Target: xylose isomerase-like TIM barrel domain-containing protein

Target sequence: MCQWPQRPDSLIDEAFGELAKRWKPILDAFDEAAVDVCYEIHTGEDLHDGTSFDRFLDATHHHPRACICFDPSHFVLQQLDYLLFVDHYHERIKIFHVKDAELRPNGKQGVYGGFAGWRDRAGRFRALGDGQVDFKALFTKLALYDYSGWATLESECAVKEAIICAEEGAPRIRDFILPVAASDFDDFAGAGNTDPKQILGIGR

Starting nanobody (VHH), numbered sequentially along the chain: EVQLVESGGGLVQAGGSLRLSCAASGSISDILVMGWYRQAPGKQRVVVASILRTGSTDYSNSVKGRFTISRDNAKNTVYLQMNSLKPEDTAVYYCWLEMRPNRNYWGQGTQVTVSS

Predicted structure:
């Protein structure tokens, strides 16, 4: 039986060293422009959890511009505690994707869903409010930390049409309320606006 | 509550040296990194040097070979030895640190002016 050797810490350190070597000049350039770089934490990325993000922070000497695009749906799919993640990283969370998901374990499928179509996966994205993200608790926690960044509604639900998901999601965000970019959200949610491209342009 | 107090700034002739220091006080926990940023007039704040709690150092290309960062973990203090100073090194120098769990703190800044 052939087993892959467990990676030694030195090879992991080298991999994150190479990642930091590529990103450090970019982070420095964005620092000169006073612009944050936000990494989305999800499966399939080098930065897929808090531990991998901490390794990247060490390798970039905790560069202040290395920030997080937070999307709790990916935490549901990975079974990561997104509320505790906010407690650890709230100073680095600068973008919040309001996206929902569910995980219904079936003993056969992991994070890649057995390569099945989206409707047939144990873990799948859902319309806002139809999944397992506790948005009320999440918005409360972001408000306690004075979060003032962007909140972007995202719909990737395969179960409903995209336009129905957008129409249902915007009012649900307002009901979960706390004042996280509330004026931008009202403009973004635009009562009667169902065009996703217009939703993305609210920050104008 | 964490306070950072910089000292050692001032006016110096080109080619001269200065030593900056920054002491952290207050509710200090595990300090992961300490460092220095600078902001020249009309420009954005940029990194100068940093040092991890392990002693690993990093320098911007503009100061490598001229500046040396060091840290005294027992005193929660970081130092920046600045040699061969040039007029383009003129800036406000800010002490900075991050401590667990990922909390960032900045000093008030100390002026360094290098005359030609």
């Amino acid at each position: 039986m052939c087993q892959w050797p467990q990676r030694p810490d030195s090879l992991i350190d080298e991999a994150f060293g190479e990642l930091a070597k590529r990103w450090k000049p970019i982070l420095d350039a964005f620092d000169e422009a006073a612009v944050d770089v936000c990494y989305e934490i999800h499966t399939g990325e080098d930065l897929h959890d808090g531990t991998s993000f901490d390794r990247f922070l060490d390798a970039t000497h905790h560069h202040p511009r290395a920030c997080i695009c937070f999307d709790p749906s990916h935490f549901v799919l990975q079974q990561l505690d997104y509320l505790l993640f906010v407690d650890h990283y709230h100073e680095r969370i600068k973008i919040f994707h309001v996206k929902d998901a569910e995980l219904r374990p079936n003993g056969k499928q992991g994070v890649y869903g057995g390569f099945a179509g989206w409707r047939d996966r144990a873990g799948r994205f859902r319309a806002l409010g139809d999944g397992q993200v506790d948005f009320k608790a999440l918005f409360t926690k972001l408000a306690l930390y004075d979060y003032s960044g962007w909140a972007t509604l995202e719909s990737e639900c395969a179960v409903k049409e995209a336009i129905i998901c957008a129409e249902e999601g915007a009012p649900r965000i307002r009901d979960f309320i706390l004042p996280v970019a509330a004026s931008d959200f009202d403009d973004f949610a635009g009562a009667g606006n169902t065009d996703p491209k217009q939703i993305l342009g609210i920050g104008r | 509550e964490v306070q950072l107090v910089e000292s050692g700034g001032g006016l110096v002739q080109a080619g001269g040296s200065l030593r900056l220091s920054c002491a952290a006080s207050g509710s200090i926990s595990d300090i992961l990194v300490m460092g220095w940023y600078r902001q020249a007039p009309g420009k954005q704040r940029v990194v100068v040097a940093s040092i991890l709690r392990t002693g690993s150092t990093d320098y911007s290309n503009s100061v490598k070979g001229r500046f040396t960062i060091s840290r005294d973990n027992a005193k929660n203090t970081v130092y920046l030895q600045m040699n061969s100073l040039k007029p383009e090194d003129t800036a406000v120098y800010y002490c900075w640190l991050e401590m667990r769990p990922n909390r960032n703190y900045w000093g008030q800044g100390t002026q360094v002016t290098v005359s030609s």

All structures and outcomes here are computed rather than measured, and come from assessing the interface in predicted complexes.

## Trial 1: L32I

The starting nanobody is the first template, meaning the best design so far. L32I changes a CDR1 leucine that rests against target H62. With this mutation, affinity for the target will probably decrease. The variant cannot be placed confidently, so its contacts are unknown. Isoleucine branches closer to the backbone than leucine and may fit less easily beside the histidine ring.

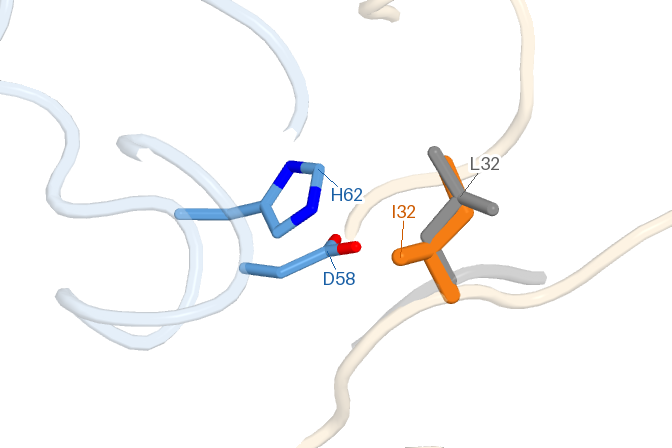
L32I near target D58 and H62, with the old side chain in gray, the new one in orange and target residues in blue. Each close-up shows one of several predicted models, with close polar atoms joined by dashes; the text goes by what most predictions agree on, which may be fewer bonds.

## Trial 2: L52R

L52R puts arginine in place of a CDR2 leucine that lies against target H61. Compared with the template, predicted binding is much weaker. No reliable binding pose emerges. A long, charged side chain may be a poor substitute for compact nonpolar contact with the ring.

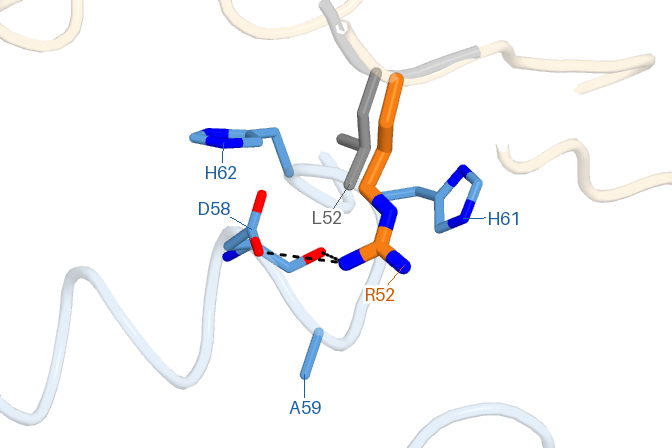
L52R with target D58, A59, H61 and H62.

## Trial 3: E98K/R103Y

Both mutations are in CDR3. Binder E98 touches and hydrogen-bonds to target H62 and forms a salt bridge with target R92. Binder R103 hydrogen-bonds to the target backbone at D87 and H88, and to target H90, which it also leans on.

With E98K/R103Y, the binder is expected to bind far less avidly. Its position on the target is uncertain. Reversing the charge beside target R92 and removing arginine's hydrogen-bonding group are both plausible costs, but this trial cannot separate them.

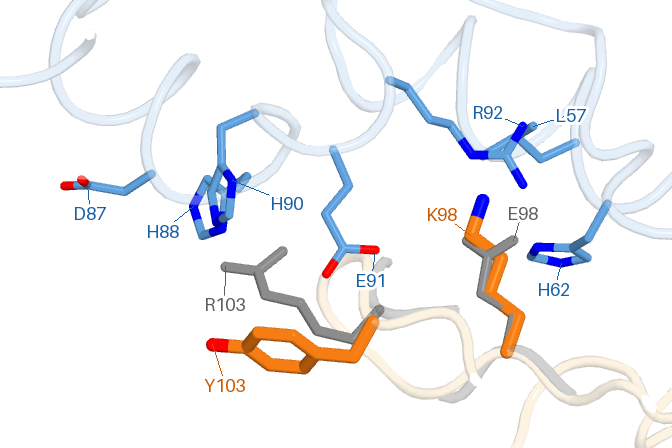
E98K/R103Y laid onto the template's pose, with target H62, D87, H88, H90 and R92 among the residues drawn.

## Trial 4: S29F/L32K

In CDR1, S29 has no steady contact with the target, while L32 touches target H62. S29F/L32K is predicted to weaken binding. The modelled complex is too uncertain to supply new contacts. Lysine may bring an unwelcome charge to a packing site, though the bulky phenylalanine could also disturb the loop.

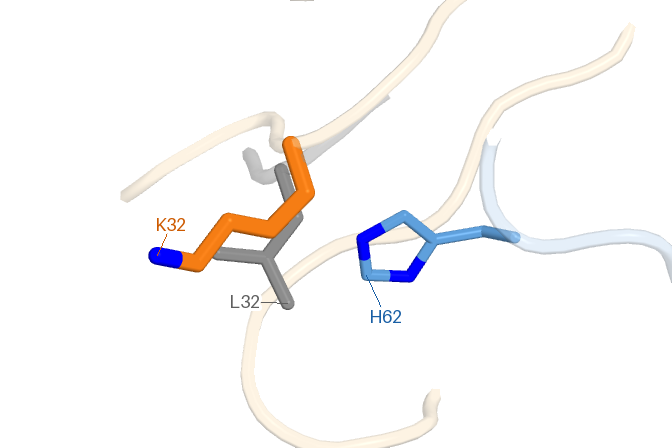
L32K beside target H62.

## Trial 5: S56N/E98H

S56 in CDR2 hydrogen-bonds to target H61, and E98 in CDR3 links target H62 and R92. S56N/E98H makes computed binding much weaker. There is no dependable pose to inspect. Histidine cannot supply the negative charge for a salt bridge, which suggests a cause shared with trial 3, although a second mutation is present in both cases.

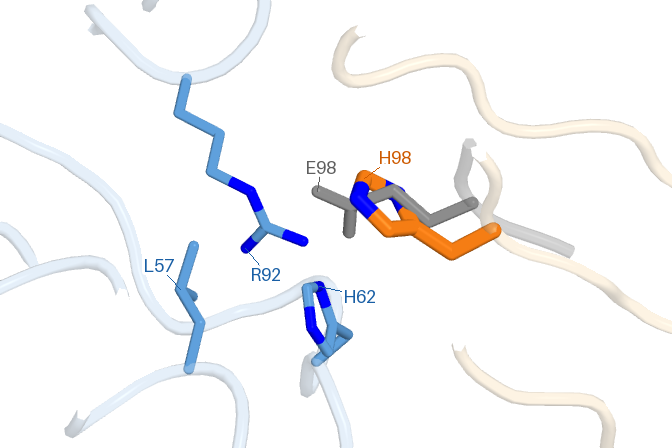
E98H with target L57, H62 and R92.

## Trial 6: S50G/L52M

Both CDR2 residues sit against target H61, and S50 also hydrogen-bonds to it. In the event of S50G/L52M, predicted affinity falls sharply. Where the variant would sit is unresolved. Glycine removes the hydrogen-bonding hydroxyl and methionine reshapes the neighbouring surface, so either could loosen the hold on the histidine.

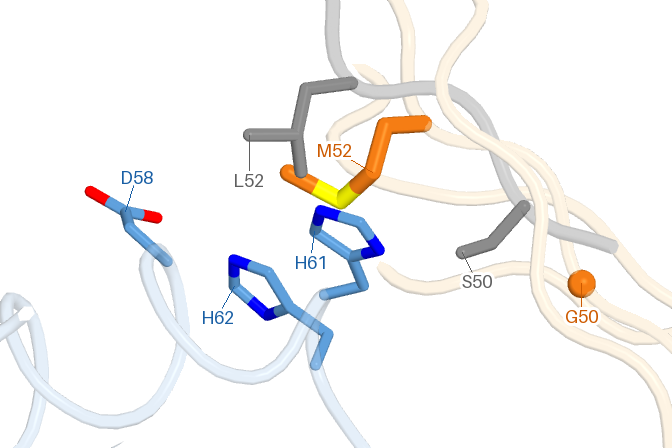
S50G/L52M with target D58, H61 and H62.

## Trial 7: L52N/S56H

These CDR2 mutations replace the leucine that touches target H61 and a serine that hydrogen-bonds to it. Against the template, L52N/S56H is modelled as weaker. No trustworthy contacts are available. Asparagine offers less nonpolar surface than leucine, and histidine may be too large for the serine's place.

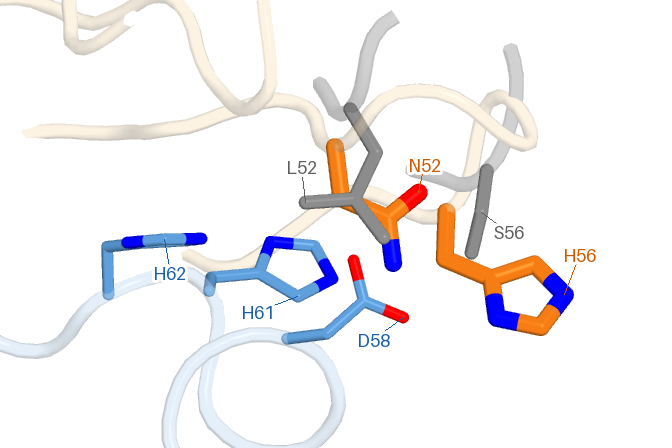
L52N/S56H near target D58, H61 and H62.

## Trial 8: N104Q

N104Q lengthens a CDR3 residue whose backbone hydrogen-bonds to target E91. With N104Q, the binder is expected to bind about as well as before, and the mutation is not carried forward. Q104 keeps the backbone bond and also reaches target P64. The bond does not depend on a particular side chain, which may explain why another neutral amide is tolerated. The added contact brings no evident benefit.

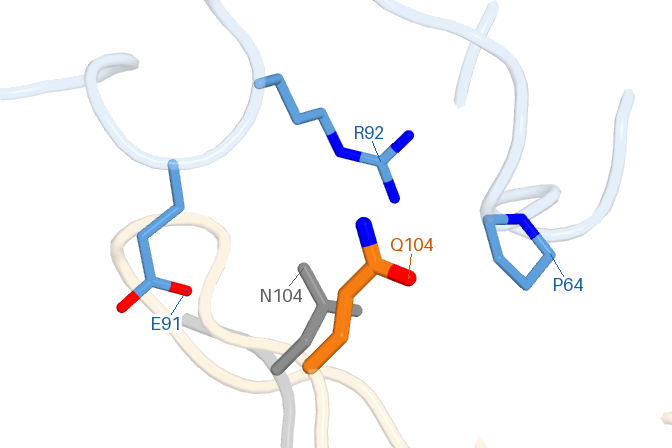
N104Q with target P64, E91 and R92.

## Trial 9: S50D

S50D changes only the CDR2 serine that both touches and hydrogen-bonds to target H61. The mutation greatly weakens predicted binding. The variant finds no convincing pose, but the result does isolate position 50. Aspartate is larger and charged, and the site probably suits a small, neutral hydroxyl, a reading that also fits the glycine variant in trial 6.

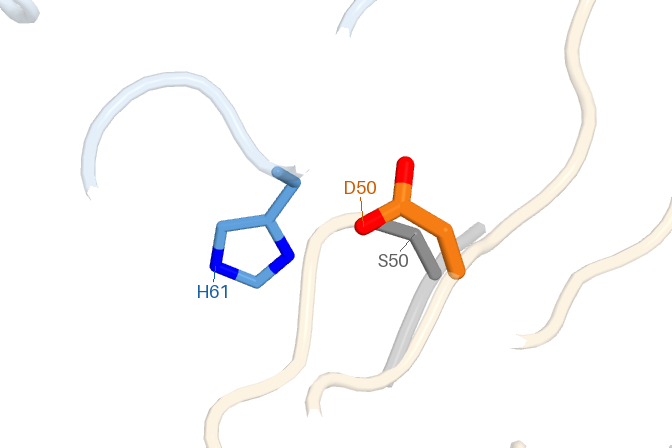
S50D beside target H61.

## Trial 10: L32M/N102V

L32 in CDR1 contacts target H62, and N102 in CDR3 lies against target Y89. L32M/N102V makes predicted binding much stronger, and the variant becomes the template.

M32 stays on target H62. V102 keeps the contact with target Y89, adds one with R92 and forms a backbone-to-backbone hydrogen bond with H88. Elsewhere, binder R100 now rests on target D54 and forms salt bridges with target D54 and D58, while binder W96 loses contact with target P64.

Valine may seat CDR3 so that R100 can reach the acidic patch, and flexible methionine may adapt better to the histidine. Neither mutation can be credited alone.

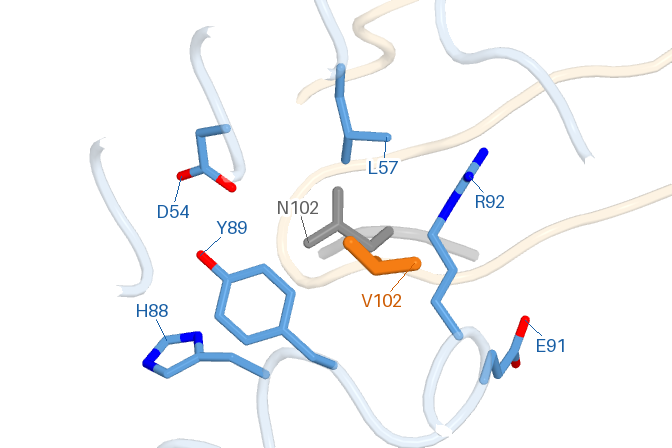
N102V with target D54, L57, H88, Y89, E91 and R92.

## Trial 11: L52I/D58M

In CDR2, L52 and the binder's own D58 both touch target H61, and that aspartate forms a salt bridge with target K24. With L52I/D58M, affinity is predicted to decrease. I52 still touches target H61, and M58 lies against target K24 and H61, but the salt bridge is gone. Losing the charge pair is the likeliest cost, although isoleucine's different shape may contribute.

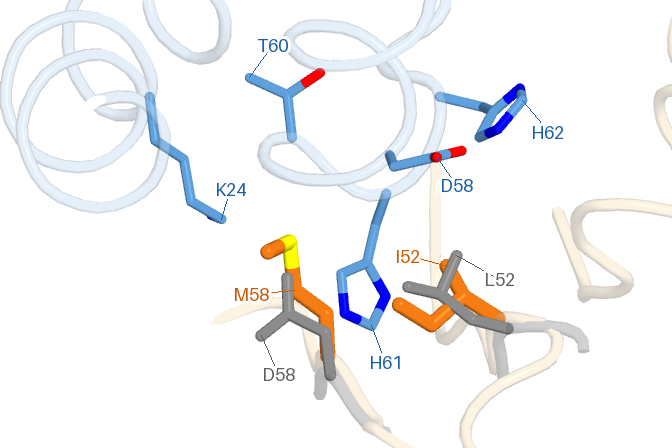
L52I/D58M in the binder, with target K24, D58, T60, H61 and H62.

## Trial 12: N104R

In the current template, N104 in CDR3 hydrogen-bonds to target E91 through both backbone and side chain. N104R versus the template comes out weaker in the prediction. R104 keeps the backbone bond, touches target P64 and hydrogen-bonds to the backbone of target H62. However, it gives up the side-chain bond to E91 and brings a positive charge close to target R92. Repulsion would explain why arginine fares poorly where neutral glutamine is tolerated in the earlier template.

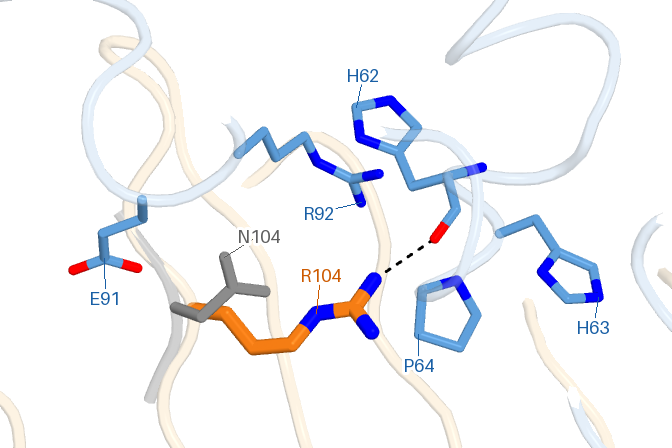
N104R with target H62, H63, P64, E91 and R92.

## Trial 13: V102S/N104R

In CDR3, V102 sits against target Y89 and R92 and shares a backbone hydrogen bond with target H88, while N104 bonds to target E91. With V102S/N104R, the binder is expected to bind less avidly.

S102 still touches Y89, but trades packing against R92 for a hydrogen bond and loses the bond to H88. R104 bonds to the target backbone at P64 and E91, yet lies near the positive charges of target R92 and K94. The backbone of binder V47 gains a hydrogen bond to target D31, and binder R103 loses contact with target E91. Since N104R is unfavourable by itself, the serine's effect remains unclear.

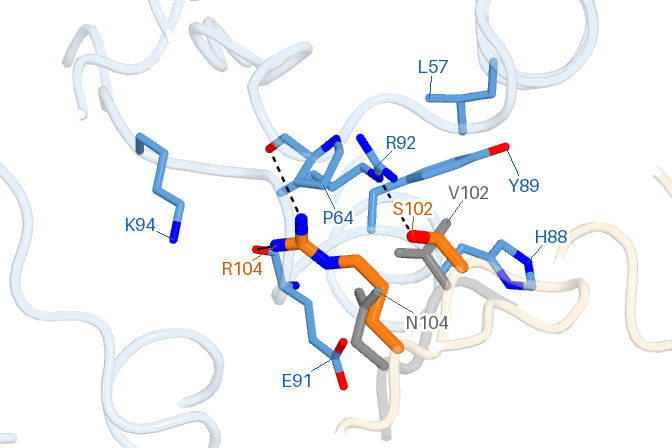
V102S/N104R with target L57, P64, H88, Y89, E91, R92 and K94.

## Trial 14: M32L/I51L

M32L restores the original CDR1 leucine against target H62, and I51L alters a CDR2 residue that only grazes target H61. M32L/I51L substantially weakens modelled binding. Both positions keep their contacts, and the losses appear in CDR3. Binder R100 no longer rests on target D54 or pairs with target D58, and binder P101 leaves target H88.

Local contacts do not explain this result. Either mutation might shift the loops indirectly, so the trial is consistent with a role for M32 without establishing one.

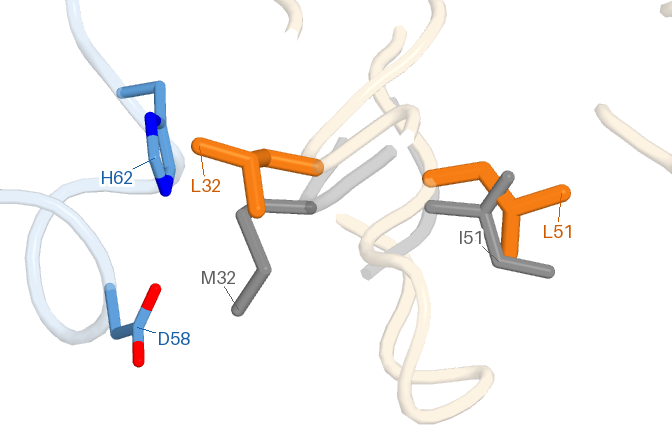
M32L/I51L with target D58 and H62.

## Trial 15: V102P

V102P replaces the CDR3 valine that touches target Y89 and R92 and bonds through its backbone to target H88. In the event of V102P, affinity is expected to increase, and this variant becomes the template.

P102 lacks that backbone bond but nestles against target L57 as well as Y89 and R92. Binder R100 gains a hydrogen bond to the backbone of target D54, and binder R103 recovers one to the backbone of target H88. The proline ring probably fills this patch more fully and may hold the loop in a shape that suits its neighbours.

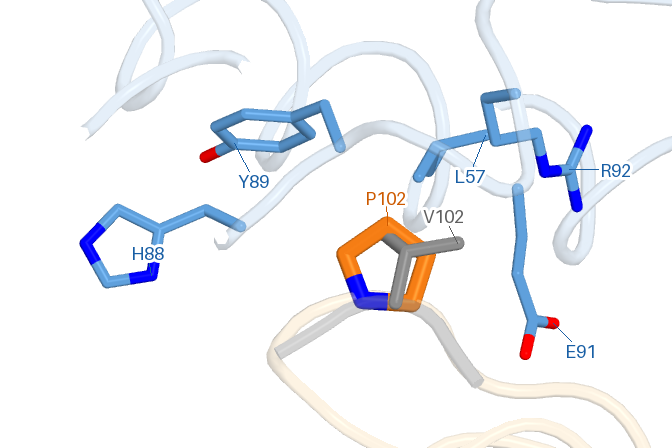
V102P with target L57, H88, Y89, E91 and R92.

## Trial 16: R103L

R103 in CDR3 hydrogen-bonds to the target backbone at D87 and H88 and lies along target H90 and E91. R103L makes predicted binding weaker, so the template is kept. L103 retains only the contact with E91. Leucine is shorter and its side chain cannot donate hydrogen bonds, which suggests that arginine's reach and polar tip matter here.

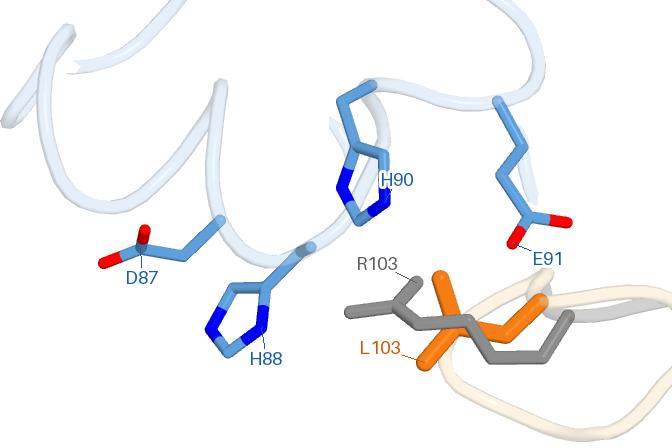
R103L with target D87, H88, H90 and E91.

## The resulting design and the target's preferences

The best design is the template from trial 15, which differs from the start by L32M/N102P. It is predicted to bind far better than the starting nanobody, with moderate confidence in the modelled interface.

Final sequence: EVQLVESGGGLVQAGGSLRLSCAASGSISDIMVMGWYRQAPGKQRVVVASILRTGSTDYSNSVKGRFTISRDNAKNTVYLQMNSLKPEDTAVYYCWLEMRPPRNYWGQGTQVTVSS

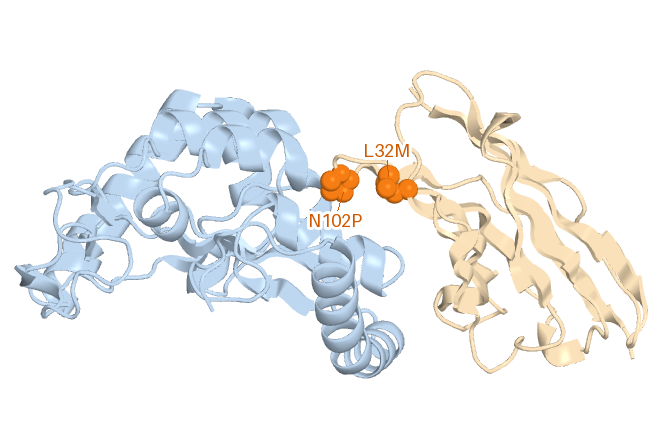
The whole final complex, with the target in pale blue, the binder in pale orange and the side chains changed by L32M/N102P as orange spheres.

The predictions favour a binder that surrounds target H61 and H62. Around H61, they favour a small hydroxyl at binder position 50. Binder L52 for packing, S56 for a hydrogen bond and D58 for a salt bridge to target K24 also look worth keeping, though the last two are changed only alongside other mutations. Around H62, the favoured arrangement has nonpolar binder residues M32, V33 and W96, with an acidic E98 that also pairs with target R92.

Further along CDR3, the predictions favour a compact nonpolar residue at 102, with proline the best of those tried against target L57, Y89 and R92. Arginine at 103 reaches the target backbone, and a neutral amide suits 104. Binder R100 meets target D54 and D58, although its contribution is not tested directly.

The changes to avoid are aspartate at binder position 50, arginine at 52 or 104, isoleucine at 32 and leucine at 103. Paired mutations also argue, less directly, against removing the binder's acidic residues at 58 and 98.